Student: What are the two sequences?

Tutor: The target is a Dabb family protein from Chloroflexota: MYQRIVCFKFKAGTSPEVVQAHMADFRQLQDAMPYIVSYSGGLAISGDQGAPPGYDSLHYLTFSTLDDIDRYFAHDAHQRFITAHKDIWADVLVLNAEIDTV

The starting design is a minibinder of 93 residues: RERYYRGFMERARAALARGDIGEGGDSYGAALYFASSREQRQEVIDAIERVALSRIDDPEEQRRWFVSATFVAAFYDPQARRAVEDFERLVSR

Predicted complex (target, then binder):
Amino acid sequence: MYQRIVCFKFKAGTSPEVVQAHMADFRQLQDAMPYIVSYSGGLAISGDQGAPPGYDSLHYLTFSTLDDIDRYFAHDAHQRFITAHKDIWADVLVLNAEIDTV
Amino acid sequence: RERYYRGFMERARAALARGDIGEGGDSYGAALYFASSREQRQEVIDAIERVALSRIDDPEEQRRWFVSATFVAAFYDPQARRAVEDFERLVSR
Repeated sequence: MYQRIVCFKFKAGTSPEVVQAHMADFRQLQDAMPYIVSYSGGLAISGDQGAPPGYDSLHYLTFSTLDDIDRYFAHDAHQRFITAHKDIWADVLVLNAEIDTV
Repeated sequence: RERYYRGFMERARAALARGDIGEGGDSYGAALYFASSREQRQEVIDAIERVALSRIDDPEEQRRWFVSATFVAAFYDPQARRAVEDFERLVSR
């Protein structure tokens, strides 16, 4: 079982409407890819509980295999998401890890 | 991974043959993500550079297109990030 975290920092001046569309489009990727085992996501919170953030949004996905992460990245729905949104990204953080289940 | 690398390389070449440099760039970008060696990454970077310099006249458009094609890989691959820096120096003369 594997987990993938994706965080985005948006360019200055990106409107709340564009941010919401980005959030909705990312969430909808799972509709095209049933091998995404679970998804959650949200906007970064500010203040003491959020820590000083480098990022504006977080997406968390789980997969059964490493190959499913590659299938996800190569899928046309994910590639269209990148094409549609990459112009608003100031930074992207990706971390893949195995889920430790002991 | 090798299957995805080859698939996106073929898709990029087919798009360029049709004159679609937008899809060509996006497809090279995906191939770059799946490249598994320094040599494969350099092969894709060289192909992206060749398209930018041969298919686009304006240096600012060359830069934007090159950055767009390498963009995803440049977030976490130092070889791709260096290629962006090198290309920007090349076209700023």

Student: And the site?

Tutor: It spans a helical stretch of the target, from Asp70 to Asp87, the loop residue Trp89, and strand residues including Ala90, Asp91, Val92 and Val94. The binder meets the helical part mainly with its first two helices, and the strand with its fourth. All the structures and changes in binding discussed here are a model's predictions, not observations.

Student: What happens with F8M and Y33D in the binder?

Tutor: This variant is much less likely to bind, by the model. Originally, Phe8 in helix 1 rests against the target's Ala74 and Gln79, and Tyr33 in helix 2 against its Phe73. The variant has no reliable placement, so its contacts are unknown. Losing both rings may remove important nonpolar packing.

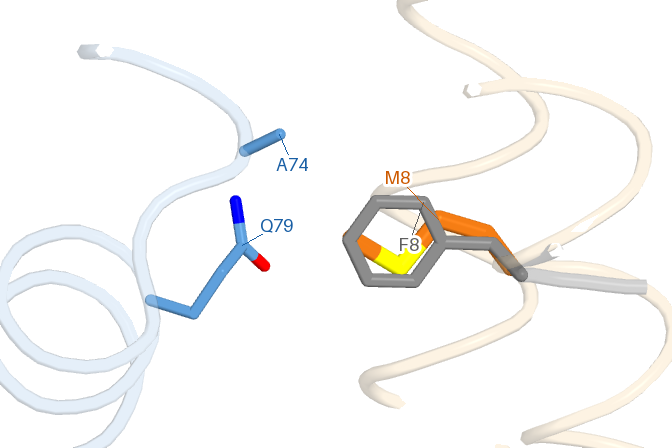
F8M near the target's Ala74 and Gln79, with the old side chain gray, the new one orange and target residues blue. Only one of the repeated predictions is pictured each time, with dashes for its possible hydrogen bonds; a bond that most other predictions lack is treated as absent in the text.

Student: What about A30D with V72M?

Tutor: The model makes binding far less likely. Asp30 brings a charge to the edge of the target's Phe73 and Gln79, where alanine only grazes Gln79. In helix 4, Met72 reaches the target's Trp89 and Val92 in place of valine's partner, Phe73. The binder's Ser68 also loses its backbone hydrogen bond to the target's Lys86, suggesting that the helix sits differently.

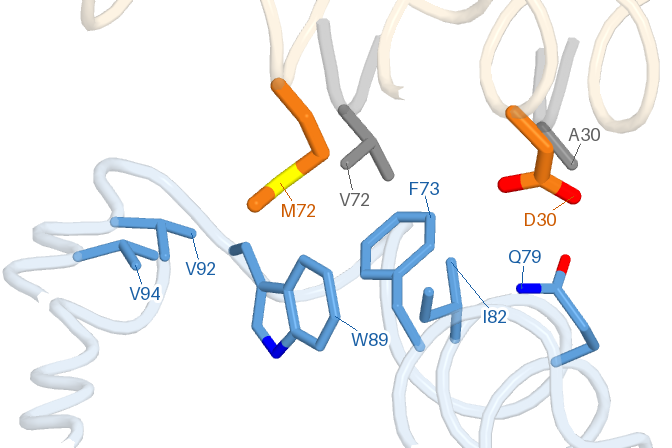
V72M and A30D with the target's Phe73, Gln79, Trp89 and Val92.

Student: How do S68E and F75W fare?

Tutor: They leave the binder less likely to bind, by the model. Trp75 covers the target's Ala90, Asp91 and Val92, as phenylalanine does. Glu68 keeps the backbone hydrogen bond to the target's Lys86 but loses serine's other bond to it, and approaches the target's Asp87. Repulsion between those acids may contribute.

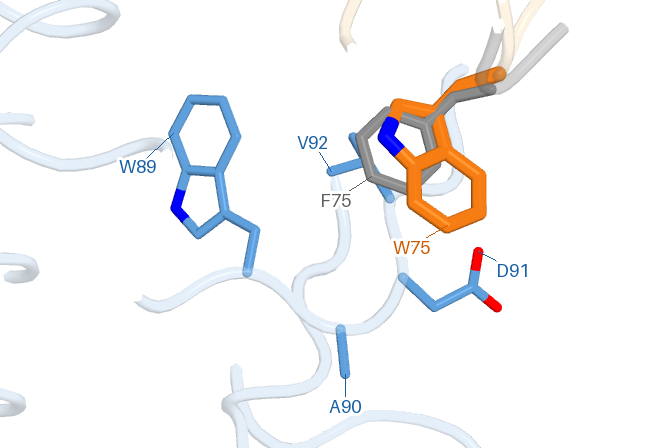
F75W beside the target's Trp89, Ala90, Asp91 and Val92.

Student: And Y4H with A30K?

Tutor: Binding becomes much less likely in the model. Tyr4, in helix 1, normally lies over the target's Asp70 and Ala74, while Ala30 brushes its Gln79. This complex is too uncertain to read new contacts from. Histidine offers less surface, and lysine may crowd a spot suited to alanine.

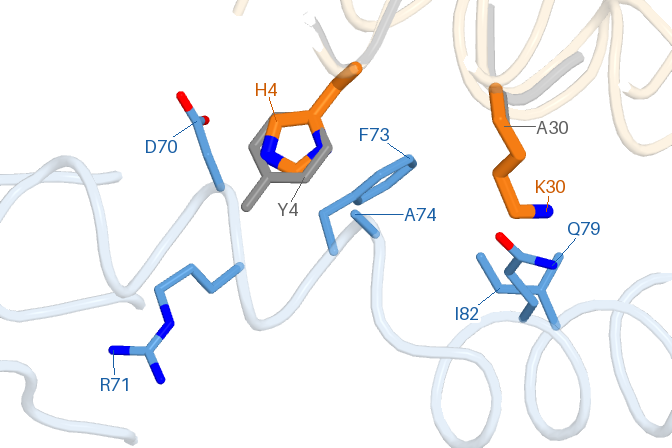
Y4H and A30K near the target's Asp70, Phe73, Ala74 and Gln79.

Student: What do R11H and S68W do?

Tutor: By the model, they make binding less likely. Arg11 in helix 1 forms a salt bridge with the target's Asp76, whereas the shorter, mostly neutral histidine finds no lasting partner. Trp68 leans on the target's Lys86 and retains the backbone bond, but not serine's additional hydrogen bond. Either polar loss could matter.

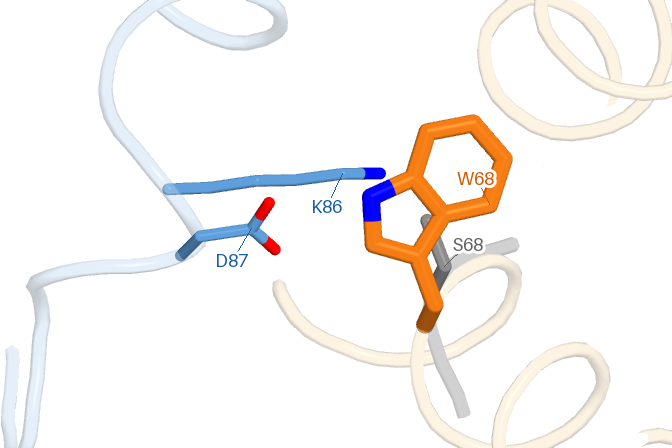
S68W beside the target's Lys86 and Asp87.

Student: Suppose the mutations are R1I and F34I.

Tutor: That variant is less likely to bind, by the model. Ile1, in the opening loop, touches the target's Asp70 but cannot replace arginine's salt bridge. Phe34 in helix 2 spans the target's Asp70, Phe73 and Ala74; isoleucine reaches only Phe73. The binder's Phe8 and Ala30 now meet Phe73 as Val72 leaves it, and its Arg3 pairs with the target's Asp67, apparently without making up the loss.

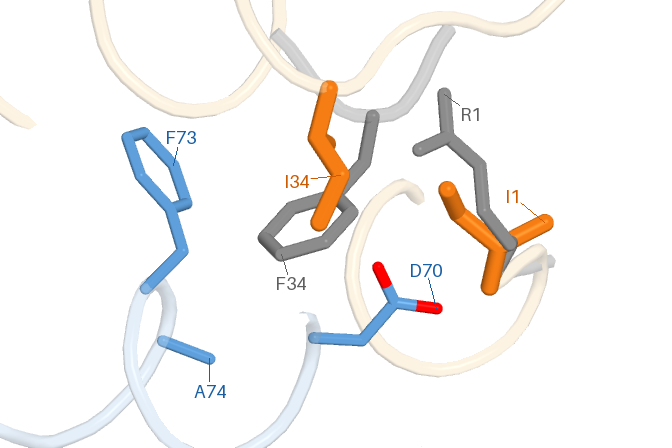
F34I and R1I with the target's Asp70, Phe73 and Ala74.

Student: What about F8M with F75M?

Tutor: The model rates it less likely to bind. On the target, Met8 keeps Ala74 but loses Gln79, and Met75 keeps Val92 but loses Ala90 and Asp91. Flexible chains seem to cover less than the flat rings, and new bonds from the binder's Arg3 and Tyr4 to the target's Asp67 do not rescue the variant.

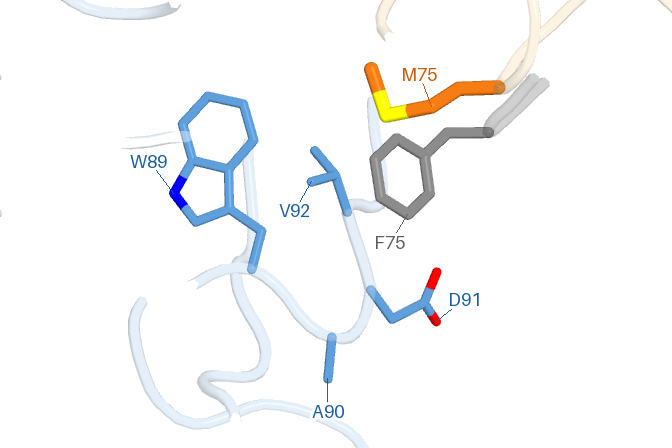
F75M beside the target's Trp89, Ala90, Asp91 and Val92.

Student: And Y4R with F34M?

Tutor: Less likely to bind, by the model. The binder's new Arg4 forms a salt bridge with the target's Asp67 and lies along its Asp70 and Arg71, giving up Ala74. Met34 keeps phenylalanine's partners. Perhaps the rings fit more closely, but the contacts alone do not settle it.

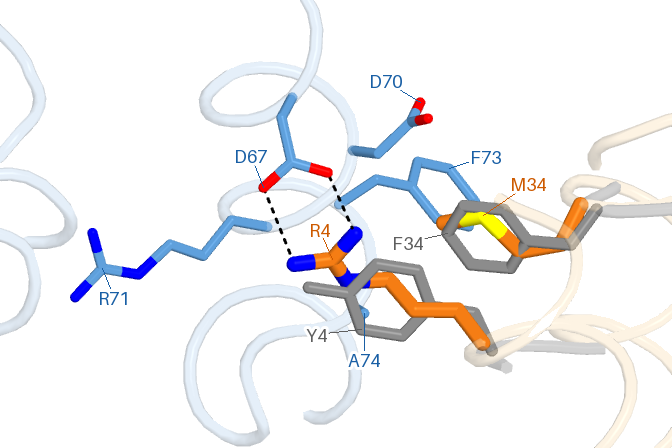
Y4R and F34M with the target's Asp67, Asp70, Arg71, Phe73 and Ala74.

Student: How do F75V and Y76R fare?

Tutor: This variant is more likely to bind, by the model, and becomes the running best with both mutations. Val75 retains only the target's Val92, while Arg76 lies against the target's Val94 as tyrosine does, something its long carbon chain allows. The binder's Phe71 shifts from the target's Lys86 to Val92, possibly using the vacated room. The contacts do not clearly explain the gain, and neither mutation can take sole credit.

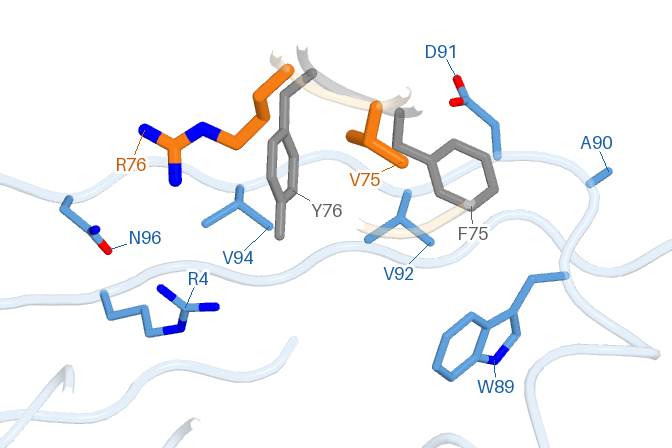
F75V and Y76R near the target's Arg4, Ala90, Asp91, Val92 and Val94.

Student: What happens on adding Y28L and E49D?

Tutor: The model finds binding less likely than for the running best. These positions, in helices 2 and 3, make no persistent contact with the target before or after, so contacts offer no explanation. The binder's own fold may be affected; aspartate, for instance, generally suits helices less than glutamate.

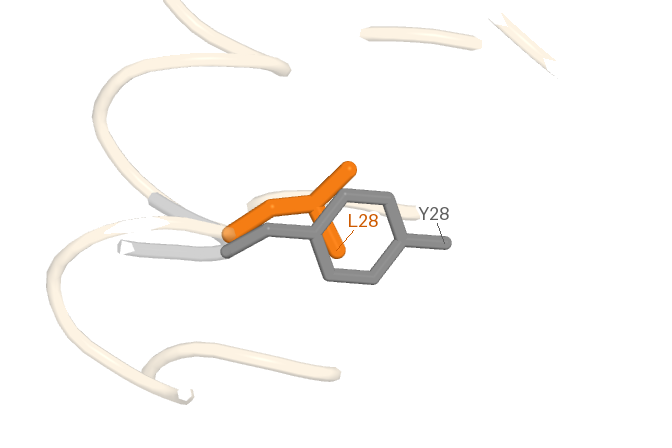
Y28L, with no target residue near enough to be drawn.

Student: And F71A with R76V?

Tutor: It is about as likely to bind, by the model, so the running best stays. Ala71 gives up phenylalanine's contacts with the target's Trp89 and Val92, and Val76 only skims its Val94. Those large side chains appear dispensable here, although opposing effects could cancel.

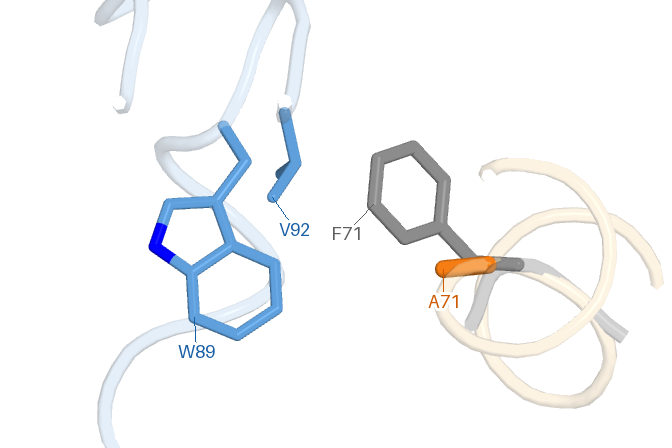
F71A near the target's Trp89 and Val92.

Student: What about R1Y and V75M?

Tutor: Together they make binding far less likely in the model. Tyr1 rests against the target's Asp70 without the charge for a salt bridge. Met75, although longer than valine, makes only glancing contact with the target's Val92. Both ends of the interface seem to loosen.

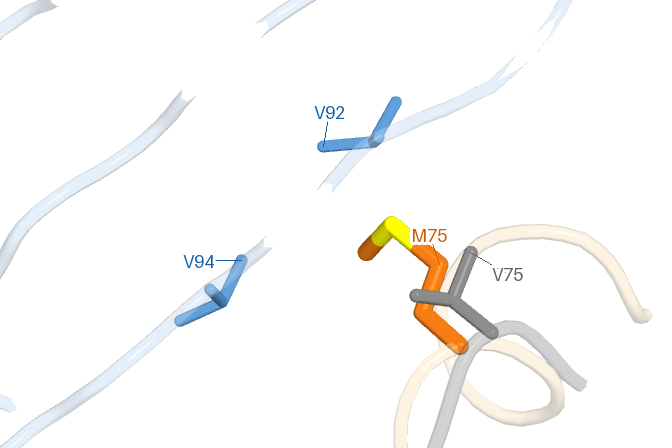
V75M near the target's Val92 and Val94.

Student: What do F71V and V75F do?

Tutor: They give a variant that is more likely to bind, by the model, and both carry into the new running best. Val71 sits against the target's Lys86, leaving Trp89 and Val92. The restored Phe75 extends beyond Val92 to the target's Trp89, Ala90 and Asp91. A smaller neighbor one helical turn away may let this ring settle better, though the mutations are not separated.

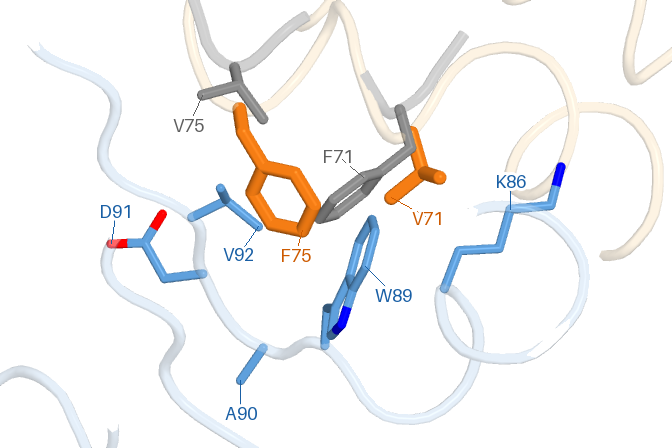
V75F and F71V with the target's Lys86, Trp89, Ala90, Asp91 and Val92.

Student: How about F8H with Y33W?

Tutor: Against the running best, the model makes this much less likely to bind. His8 holds the target's Ala74 but not Gln79, and Trp33 still meets its Phe73. The binder's Arg76 moves away from the target's Val94 and from its like-charged Arg4. The bulkier tryptophan might displace helix 4, or histidine may be too polar for its spot.

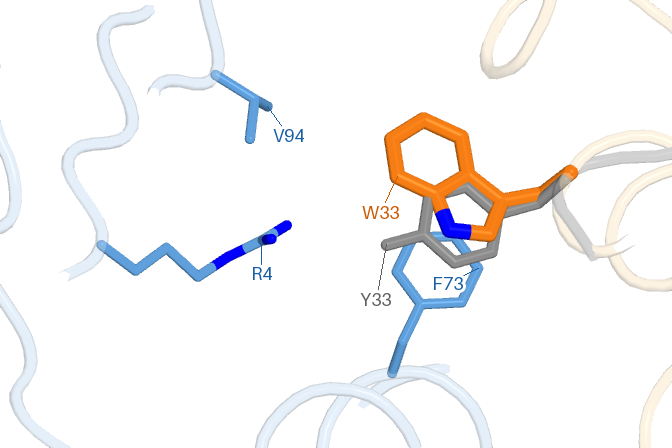
Y33W near the target's Arg4, Phe73 and Val94.

Student: And S68D with F75M?

Tutor: Binding is less likely, by the model. Asp68 keeps only the backbone bond to the target's Lys86 and, like glutamate earlier, puts negative charge near its Asp87. Met75 reaches the target's Trp89, Asp91 and Val92 but misses Ala90. Repulsion and thinner packing are both plausible costs.

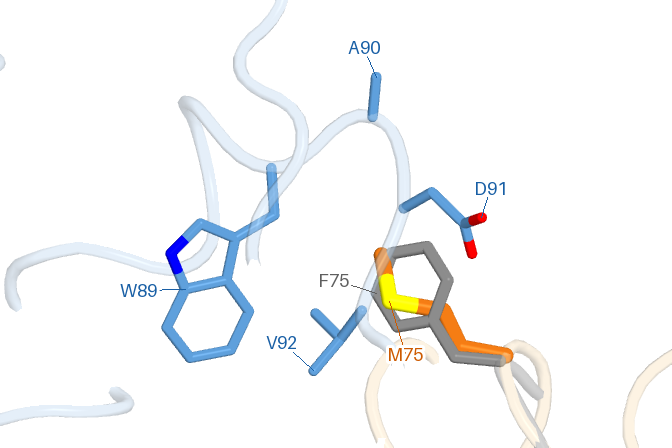
F75M with the target's Trp89, Ala90, Asp91 and Val92.

Student: What happens with R1Y and F34Y?

Tutor: The variant is far less likely to bind, by the model. Tyr1 again forfeits the salt bridge to the target's Asp70. Tyr34 stays against the target's Phe73 and Ala74 and adds hydrogen bonds to the backbone of Asp70 and Ala74, while the binder's Arg76 leaves the target's Val94 and Arg4. Extra hydrogen bonds do not guarantee a better fit.

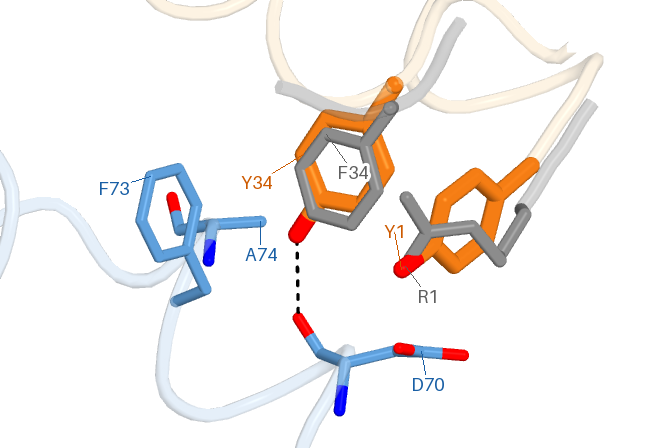
F34Y and R1Y with the target's Asp70, Phe73 and Ala74.

Student: What about Y4R with D26R?

Tutor: In the model, binding becomes much less likely. The binder's Arg4 again trades the target's Ala74 for Asp67 and Arg71. In helix 2, Asp26 hydrogen bonds to the target's Thr83 and forms a salt bridge with its Lys86; arginine merely touches Thr83. The binder's Phe8 also loses the target's Gln79. Reversing a charge that faces lysine is probably costly.

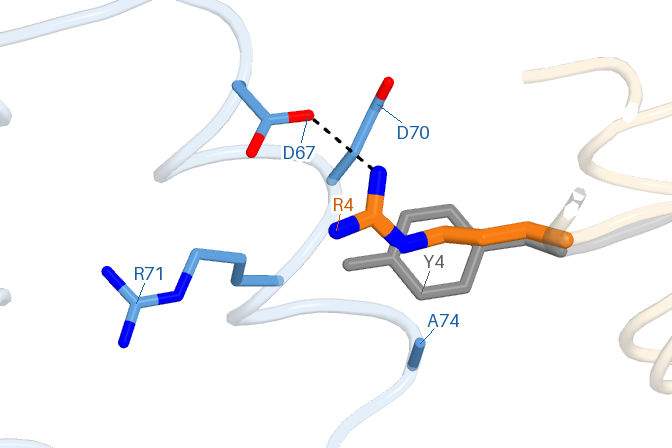
Y4R near the target's Asp67, Asp70, Arg71 and Ala74.

Student: And F8H with D26Q?

Tutor: Far less likely to bind, by the model. His8 scarcely reaches the target's Ala74 and loses Gln79. Gln26 hydrogen bonds to the target's Gln79, Thr83 and Lys86, but being neutral, it makes no salt bridge. That network apparently cannot offset losing both the charge and the phenylalanine.

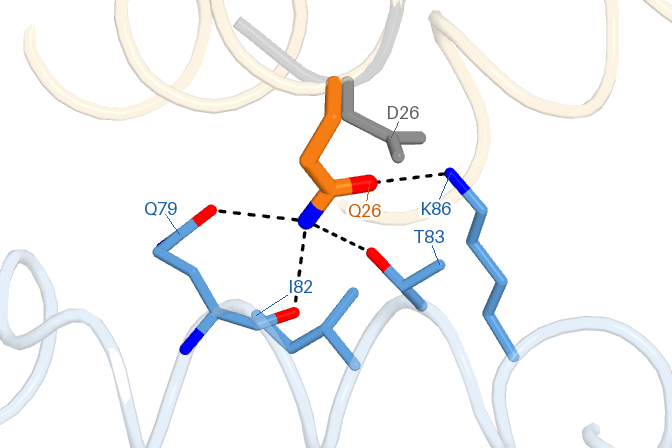
D26Q with the target's Gln79, Ile82, Thr83 and Lys86.

Student: How do R1Y and A69D fare?

Tutor: The model judges them much less likely to bind. Asp69 in helix 4 only grazes the target's Lys86, as alanine does, gaining no salt bridge, while Tyr1 loses the one to the target's Asp70. Every variant replacing the binder's Arg1 fares worse, which suggests its charge matters, though a second mutation always accompanies it.

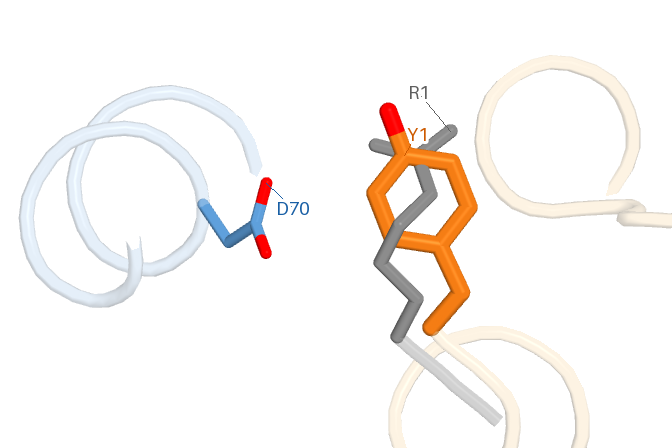
R1Y beside the target's Asp70.

Student: Which design is best overall?

Tutor: The one carrying F71V and Y76R, with Phe75 restored: RERYYRGFMERARAALARGDIGEGGDSYGAALYFASSREQRQEVIDAIERVALSRIDDPEEQRRWFVSATVVAAFRDPQARRAVEDFERLVSR

By the model, it is much more likely to bind than the starting design, and its interface is predicted with confidence.

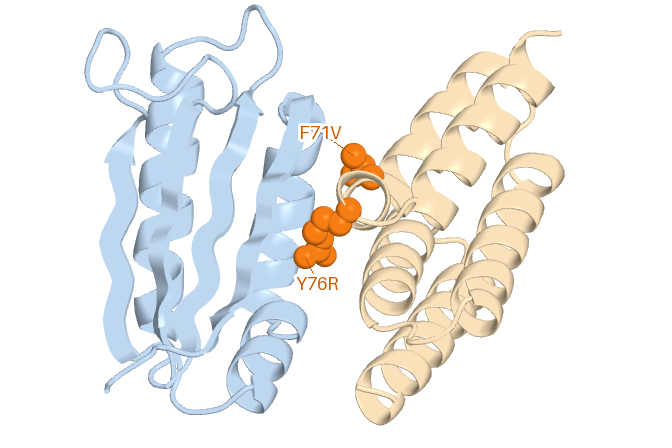
The whole final complex, with the target pale blue, the binder pale orange and side chains differing from the start as orange spheres.

Student: So what does this target want from a binder?

Tutor: Since the mutations come in pairs, each preference is an inference. The predictions favor the binder's aromatic Tyr4, Phe8, Tyr33 and Phe34, with the compact Val72, around the target's Asp70, Phe73, Ala74 and Gln79. They favor opposite charges nearby: the binder's Arg1 and Arg11 for the target's Asp70 and Asp76, and its Asp26, supported by Ser68, for the target's Lys86.

Over the target's Trp89 to Val92, they favor the binder's Phe75 with a small neighbor, Val71. The binder's Arg76 is accommodated against the target's Val94 despite a nearby like charge, though it may not be essential.

They argue against acids at binder position 68, charges at 30, methionine at 75, and giving up the existing salt bridges or the rings of the first two helices, even in exchange for new polar contacts.